# Mutating a minibinder against HypA

The target is the hydrogenase maturation factor HypA from Halobacteria.

Target sequence: MHELSIASRLVDRALSAADEHDADDVEALAIDVGRAAHVNPDQLQFCLETAVDETIAADATIDIETVSPRARCDCGWDGEPDRLEETIAYAPDVRCPDCGKRAELVAGRECRLRSIEIPDANATEASS

Starting binder sequence: MELSLSEMKELLKKMLKKAKERAKNSEDEELIRIMFEILEGEEPDYEAFEYIFRKVYNIMKKA

Predicted structure:
């Protein structure tokens, strides 16, 4: 049910964004899936395809891209942590490679709507 | 933010409808019919919804 809830939320955001632009059609959804989000991208795709049915995004292309995790340490290190996928299930304990202290995961745990594509809004806006 | 039971039911109905359109064998068609009955039955819980989601995803993955 995790992927279904995420998909519903992302589509709601896409429809809200389209409404803010007075669009009546959505041509594409661009989705970022963090590698540390515990989300199966294939299942998310399936859920998104269902969630867009009977909306203005029903015919949209759904483009999912995985996002590499990013971590930051108090020592000043900022980068991609090693082997995050292998440690997520047990203890997502991210260690700084420079100082060995715990680093804070600042990206890669999320699924987000990166953008939507709508038809040429100039044609629609020019007629208003 | 988790979906309500009502929202999950509606999305799972959409999934079963799509699976029914794409099912290619009688075994999957029968399973879809049973899952519709479970979904429309007396107040299915999250366990029932998870069961339906896994089955319909596996049917759709094959199709």

All structures and binding effects described here come from computer prediction, not from laboratory measurement.

## The faces of binder helices 1 and 3

Q: What does M1W+L3G+L12K+Y57H do to the starting binder?

A: Predicted affinity is far lower, and the starting design remains the running best. The mutant cannot be placed reliably on the target. Originally, binder L3 rests against target L4, S5 and S8, and binder Y57 against target Q43 and F46, while binder M1 and L12 only graze the target. Glycine and histidine offer less nonpolar surface, a plausible cost, though no mutation can be singled out.

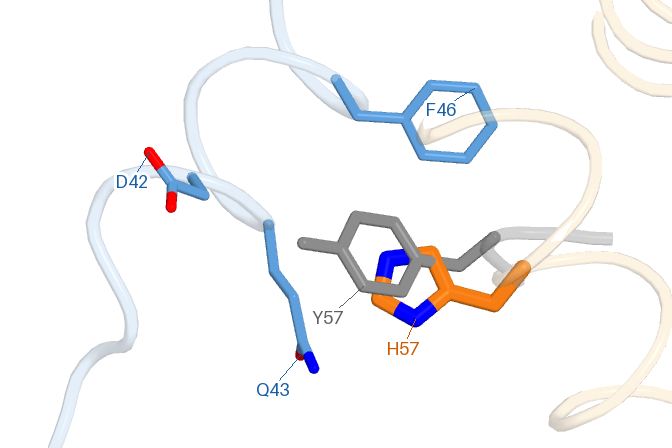
Y57H, overlaid on the earlier design's pose beside target D42, Q43 and F46, with the old side chain gray, the new one orange and target residues blue. Throughout, dashed lines are the polar contacts of just the one model drawn; some don't hold up in repeat predictions, and the text doesn't count them.

Q: How does L11F+K18R, in helix 1, fare?

A: Predicted affinity is higher, so this mutant becomes the running best. Binder F11 keeps leucine's contacts with target L4 and A51 and also reaches C47 and T50, suggesting that the ring fills this largely nonpolar patch better. Binder R18 trades lysine's salt bridge to target D53 for packing against E49 and T50. The backbone of binder L3 also gains a hydrogen bond to target S5. The two mutations share the credit.

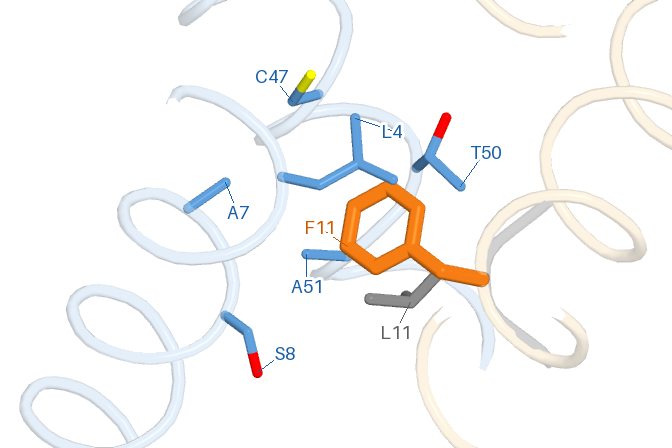
L11F among target L4, C47, T50 and A51.

Q: What follows from M15L+Y57F, one mutation in each of these helices?

A: The mutant has lower predicted affinity and is set aside. Binder L15 still meets target F46 and T50 but not C47, perhaps because leucine lacks methionine's reach. Binder F57 retains target Q43 and F46 and adds D42. Elsewhere, binder K14 loses hold of target D53, and binder Y46 of target M1.

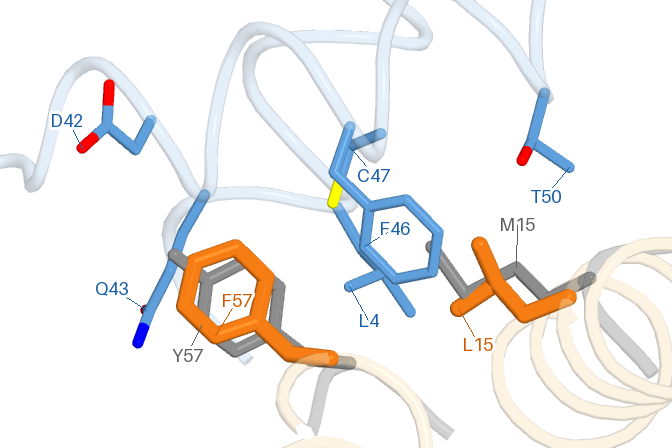
M15L and Y57F with target Q43, F46, C47 and T50.

Q: What is the result of F11Y+R18K+F49R+Y57M?

A: Predicted affinity ends up far lower, and nothing is kept. Binder Y11 hydrogen-bonds to the backbone of target C47 instead of packing against that residue, and K18 recovers the salt bridge to target D53. Binder R49 and M57 keep their predecessors' partners. However, binder L3 loses its hydrogen bond to target S5, and binder K14 its bond to the target D53 backbone. New polar contacts need not mean a better interface.

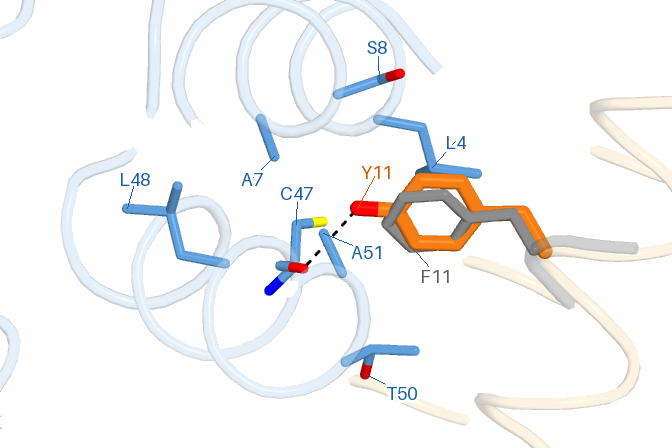
F11Y near target L4, C47, T50 and A51.

Q: How does K14T+F53I compare with the running best?

A: Its predicted affinity is much lower, so it is dropped. No dependable pose emerges. In the running best, binder K14 hydrogen-bonds to the backbone of target T50 and D53, and binder F53 nestles among target M1, L4, Q43, F46 and C47. Threonine is probably too short for the first role, and isoleucine may underfill the second site.

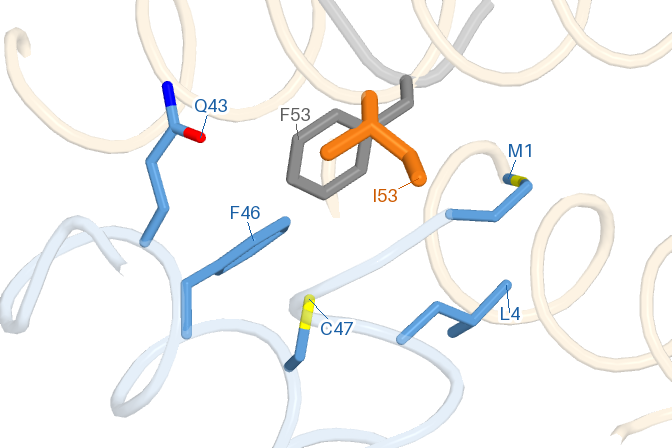
F53I with target M1, L4, Q43, F46 and C47.

Q: What happens with F11Y+R18N+F53M+Y57D?

A: Far lower predicted affinity rules this mutant out. Its placement is uncertain, so only the old contacts can be read. It removes the binder's rings at 53 and 57, both neighbors of target F46, and shortens the side chain that lay along target E49 and T50. An aspartate close to target D42 might also be repelled.

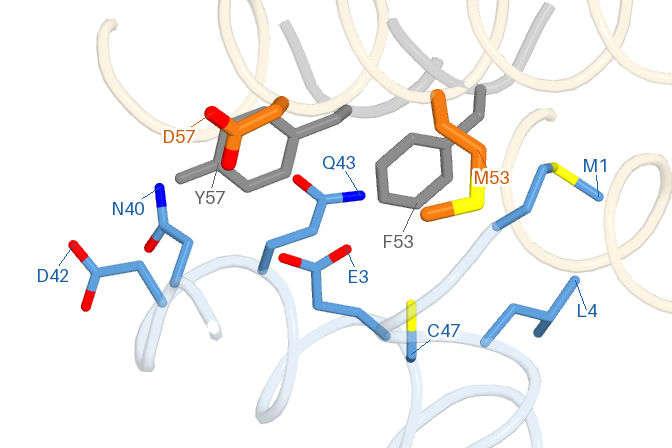
F53M and Y57D near target M1, L4, D42, Q43 and C47.

## The flanks near target D53 and F46

Q: What does K14R+I34R+R54E+M60A, spread across all three helices, do?

A: Predicted affinity is higher, and all four mutations enter the running best. Binder R14 keeps the hydrogen bonds to the backbone of target T50 and D53 and adds one to A51. Arginine's broad set of donors plausibly suits the carbonyls at the end of this target helix. Binder A60 still touches target F46, binder E54 just brushes target Q43, and position 34 has no lasting contact before or after. R14 is a tempting explanation, but it is not tested alone.

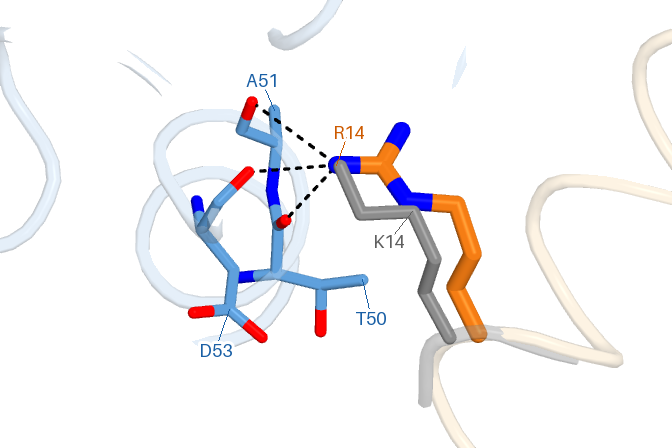
K14R beside target T50, A51 and D53.

Q: Where does L3I+F11D+Y57L+A60I leave the design?

A: Predicted affinity is much lower, and the running best stands. The mutant finds no trustworthy pose. F11D puts a charge where a ring lay against target L4, C47, T50 and A51, and burying a carboxylate is usually costly. The other mutations alter binder side chains facing target L4, S5 and F46, and may contribute too.

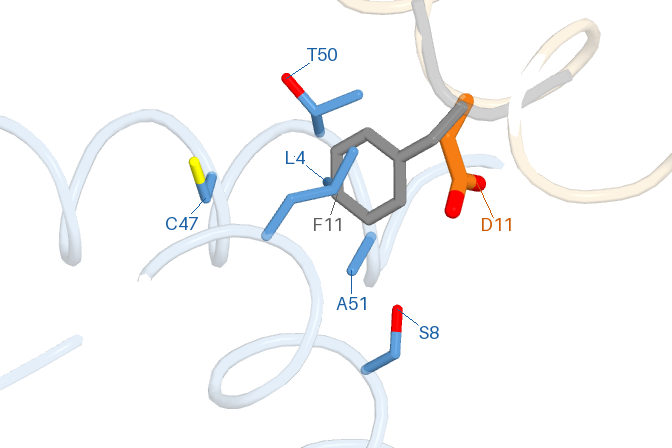
F11D with target L4, C47, T50 and A51.

Q: What comes of Y46D+Y57L, both in helix 3?

A: This pair is discarded for far lower predicted affinity. Binder Y46 packs against target M1 and hydrogen-bonds to its backbone, whereas the short aspartate makes no lasting contact. Binder L57 keeps target Q43 and F46 but loses D42, and binder L3 parts from target S5. A new salt bridge from binder R22 to target E49 apparently cannot compensate.

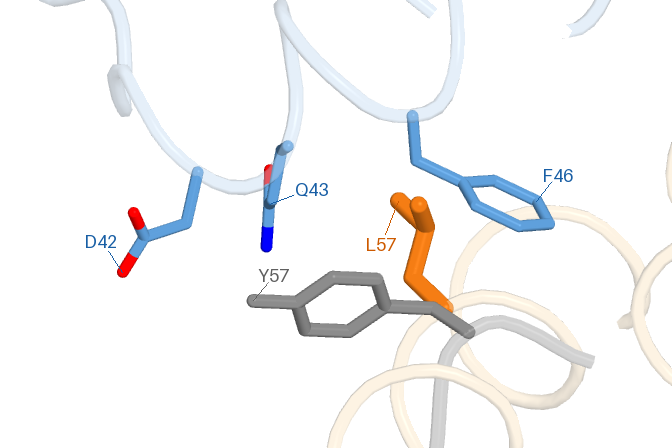
Y57L beside target D42, Q43 and F46.

## Around the target's N-terminus

Q: What is the effect of E2Q+Y46F?

A: Predicted affinity is lower, so neither mutation stays. Binder E2 hydrogen-bonds to target S5, but Q2 scarcely reaches it, and the backbone bond from binder L3 goes too. Binder F46 loses both of tyrosine's interactions with target M1. The tyrosine hydroxyl may be what holds the ring there, although E2Q clouds that inference.

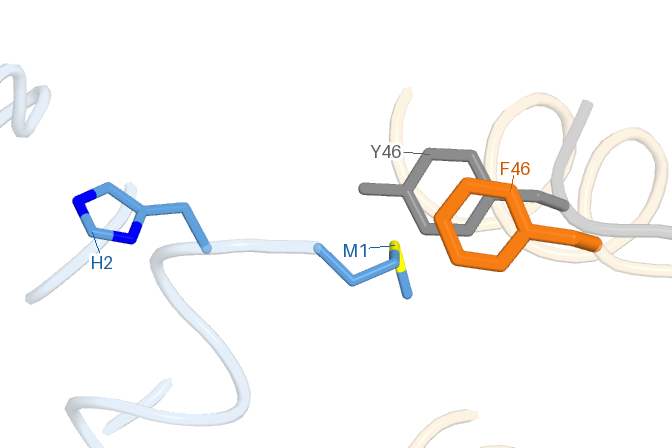
Y46F near target M1 and H2.

Q: How does L12H+F49K+E50S+V56F turn out?

A: With much lower predicted affinity, it is not kept. Its position on the target is unresolved. Binder L12, F49 and E50 all border target M1, with L12 also touching target L4, and binder V56 meets target F46. Histidine and lysine may be too polar around the methionine, and a ring at 56 may crowd target F46.

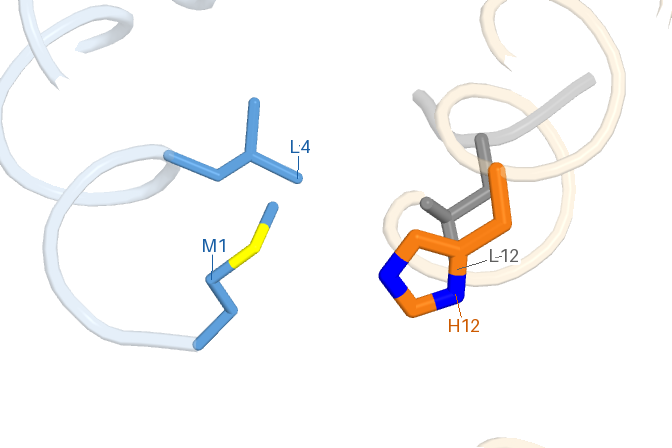
L12H beside target M1 and L4.

Q: And L12T+Y46W+V56Y+Y57F?

A: Predicted affinity is far lower, leaving the running best in place. There is no credible pose to inspect. Threonine shrinks the binder's contact surface for target M1 and L4, tryptophan lacks the hydroxyl of binder Y46, and the other mutations reshape the surface facing target F46. Any of these could matter.

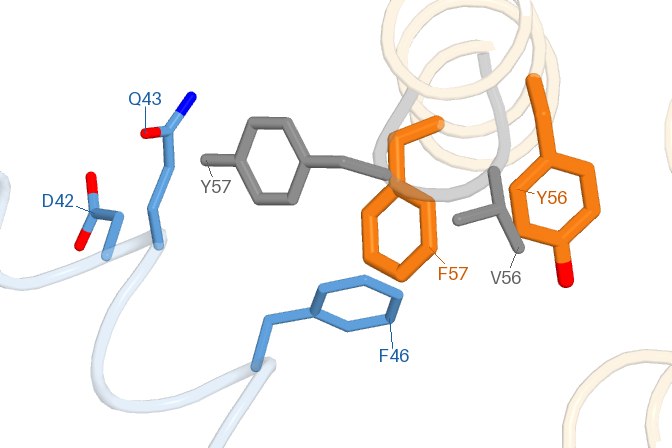
Y57F and V56Y, overlaid on the earlier design's pose, with target D42, Q43 and F46.

Q: What does L3Y+F53Y, with tyrosines in the opening loop and helix 3, do?

A: It gives much lower predicted affinity and is dropped. Binder Y3 hydrogen-bonds to target S8 but gives up S5. Binder Y53 hydrogen-bonds to target E3 and Q43, yet no longer packs against L4, Q43 or F46. Binder L12 and M15 also lose target L4 and C47, respectively. Satisfying the new hydroxyls seems to come at the expense of nonpolar packing.

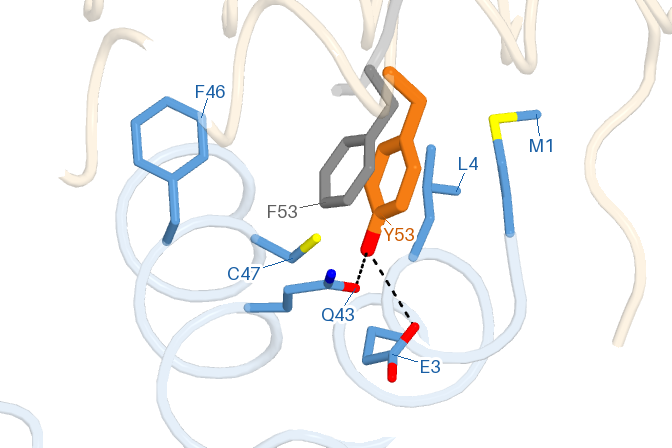
F53Y among target M1, E3, L4, Q43, F46 and C47.

Q: How does E2V+R14M perform?

A: Predicted affinity comes out lower, and the running best holds. Binder M14 still lies against target T50 but cannot make arginine's hydrogen bonds to the target backbone. Binder V2 likewise has no group to bond with target S5. The hydrogen bonds from binder L3 and Y46 also vanish, suggesting that these edges need polar partners as well as packing.

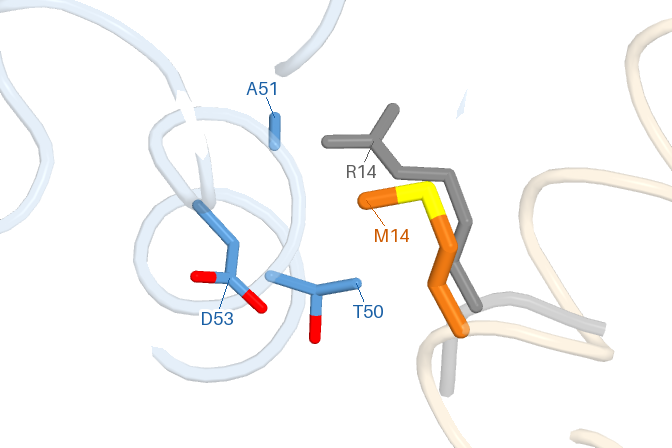
R14M beside target T50, A51 and D53.

## Toward the two ends of the binder

Q: What does K17Q+A60L change?

A: Predicted affinity is about the same, and the mutations are not adopted. Binder Q17 loses lysine's faint contact with target E54. Binder L60 meets target F46, as alanine does, and binder K61 joins it, but binder M15, F53 and V56 lose that ring. The extra bulk appears to redistribute packing without improving it.

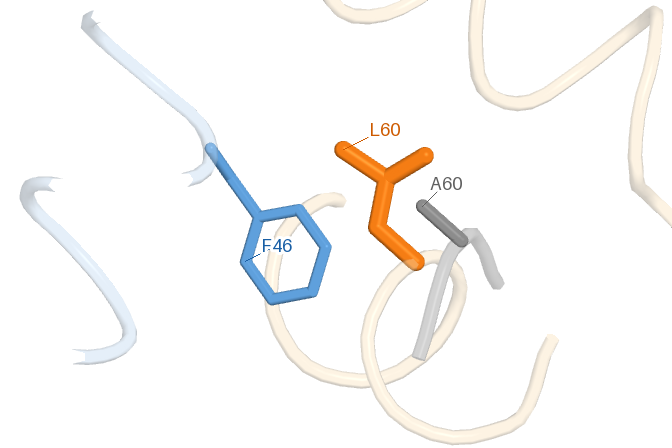
A60L beside target F46.

Q: What about V56M+A60I, a turn apart in helix 3?

A: Predicted affinity is far lower, so the pair is rejected. Both new side chains still touch target F46, while the more distant binder Y46 loses its packing and hydrogen bond with target M1. Added bulk might shift the helix, but the local contacts do not explain so large a drop.

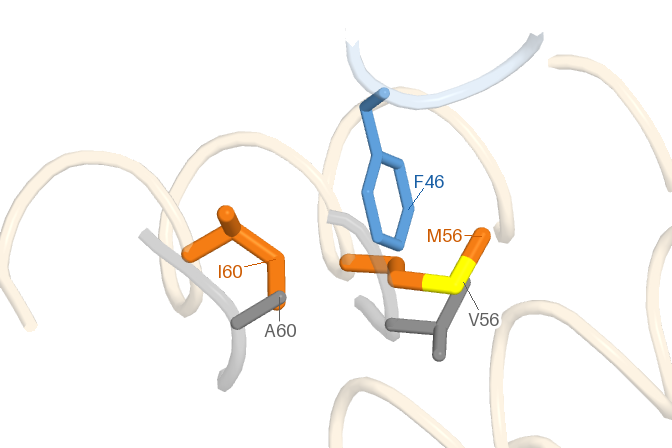
V56M and A60I with target F46.

Q: How does L12F+Y57K fare?

A: A much lower predicted affinity keeps it from replacing the running best. Binder F12 retains leucine's partners, target M1 and L4. Binder K57 keeps only target Q43, losing D42 and F46, which suggests that lysine is a poor stand-in for the ring. Binder L3 also loses target S5 and binder R14 its bond to target D53, while binder R18 and R22 gain polar contacts with target E49.

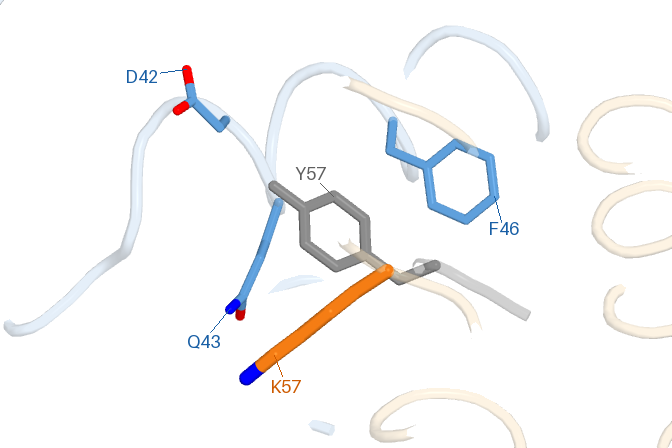
Y57K near target D42, Q43 and F46.

Q: What results from E10D+R14M+E54N+Y57F?

A: Predicted affinity is far lower, and the mutant is set aside. It cannot be positioned with any certainty. Binder E10 and E54 have little or no target contact to lose, so suspicion falls on removing the hydrogen-bond donors of binder R14 and the hydroxyl of binder Y57 near target D42 and Q43. Neither is isolated.

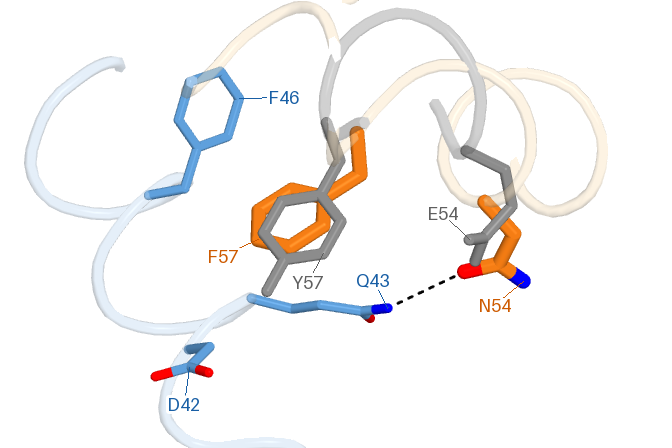
Y57F and E54N with target D42, Q43 and F46.

Q: What does M1N+F49Y do?

A: Predicted affinity is higher, making this the running best. Binder Y49 packs against target M1, which phenylalanine only skims. Binder N1 stays at the fringe of target S5, much as methionine does. Closer packing around target M1 is a plausible reason, though the mutations are tested only together.

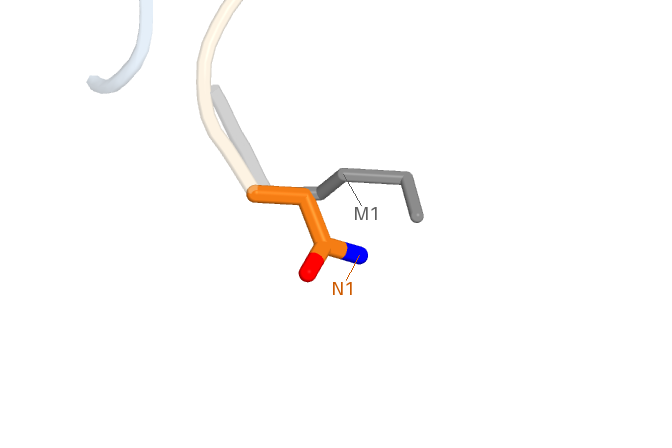
M1N, with no target residue near enough to be drawn.

## What HypA wants from a binder

The overall best design carries M1N+L11F+K14R+K18R+I34R+F49Y+R54E+M60A. Its predicted affinity is far higher than the starting binder's, and its interface is modelled with confidence.

Final binder sequence: NELSLSEMKEFLKRMLKRAKERAKNSEDEELIRRMFEILEGEEPDYEAYEYIFEKVYNIAKKA

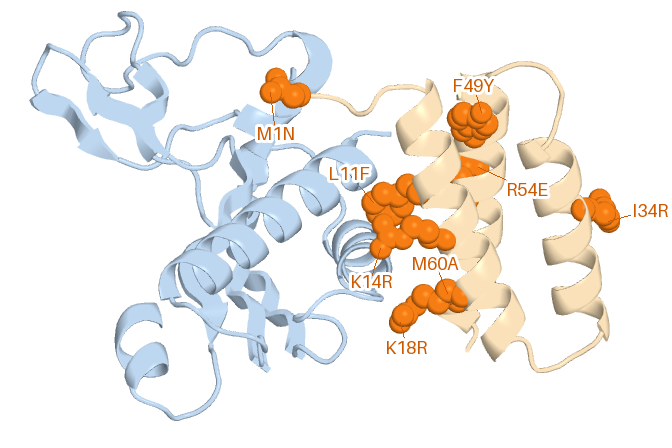
The final complex, with the target pale blue, the binder pale orange and side chains that differ from the start as orange spheres.

The predictions favor a nonpolar core over target M1, L4, F46, C47, T50 and A51, with phenylalanines at binder 11 and 53, leucine at 12 and methionine at 15. Around target F46, they favor tyrosine at binder 57 and valine at 56, while alanine suffices at 60. Around target M1, binder M8, Y46, Y49 and E50 supply packing, with Y46 also bonding to the backbone.

At the edges, they favor hydrogen bonds to target S5 from binder E2 and the L3 backbone. They also favor long basic side chains near target T50 and D53: binder R14 bonds to their backbone, and in the final design binder R18 forms a salt bridge with D53.

The predictions argue against charges or hydroxyls at binder 11 and 53, larger residues at 56, replacing Y46 or Y57, and losing the donors at 14. Because every mutant combines mutations, these preferences are inferred from patterns rather than established for single residues.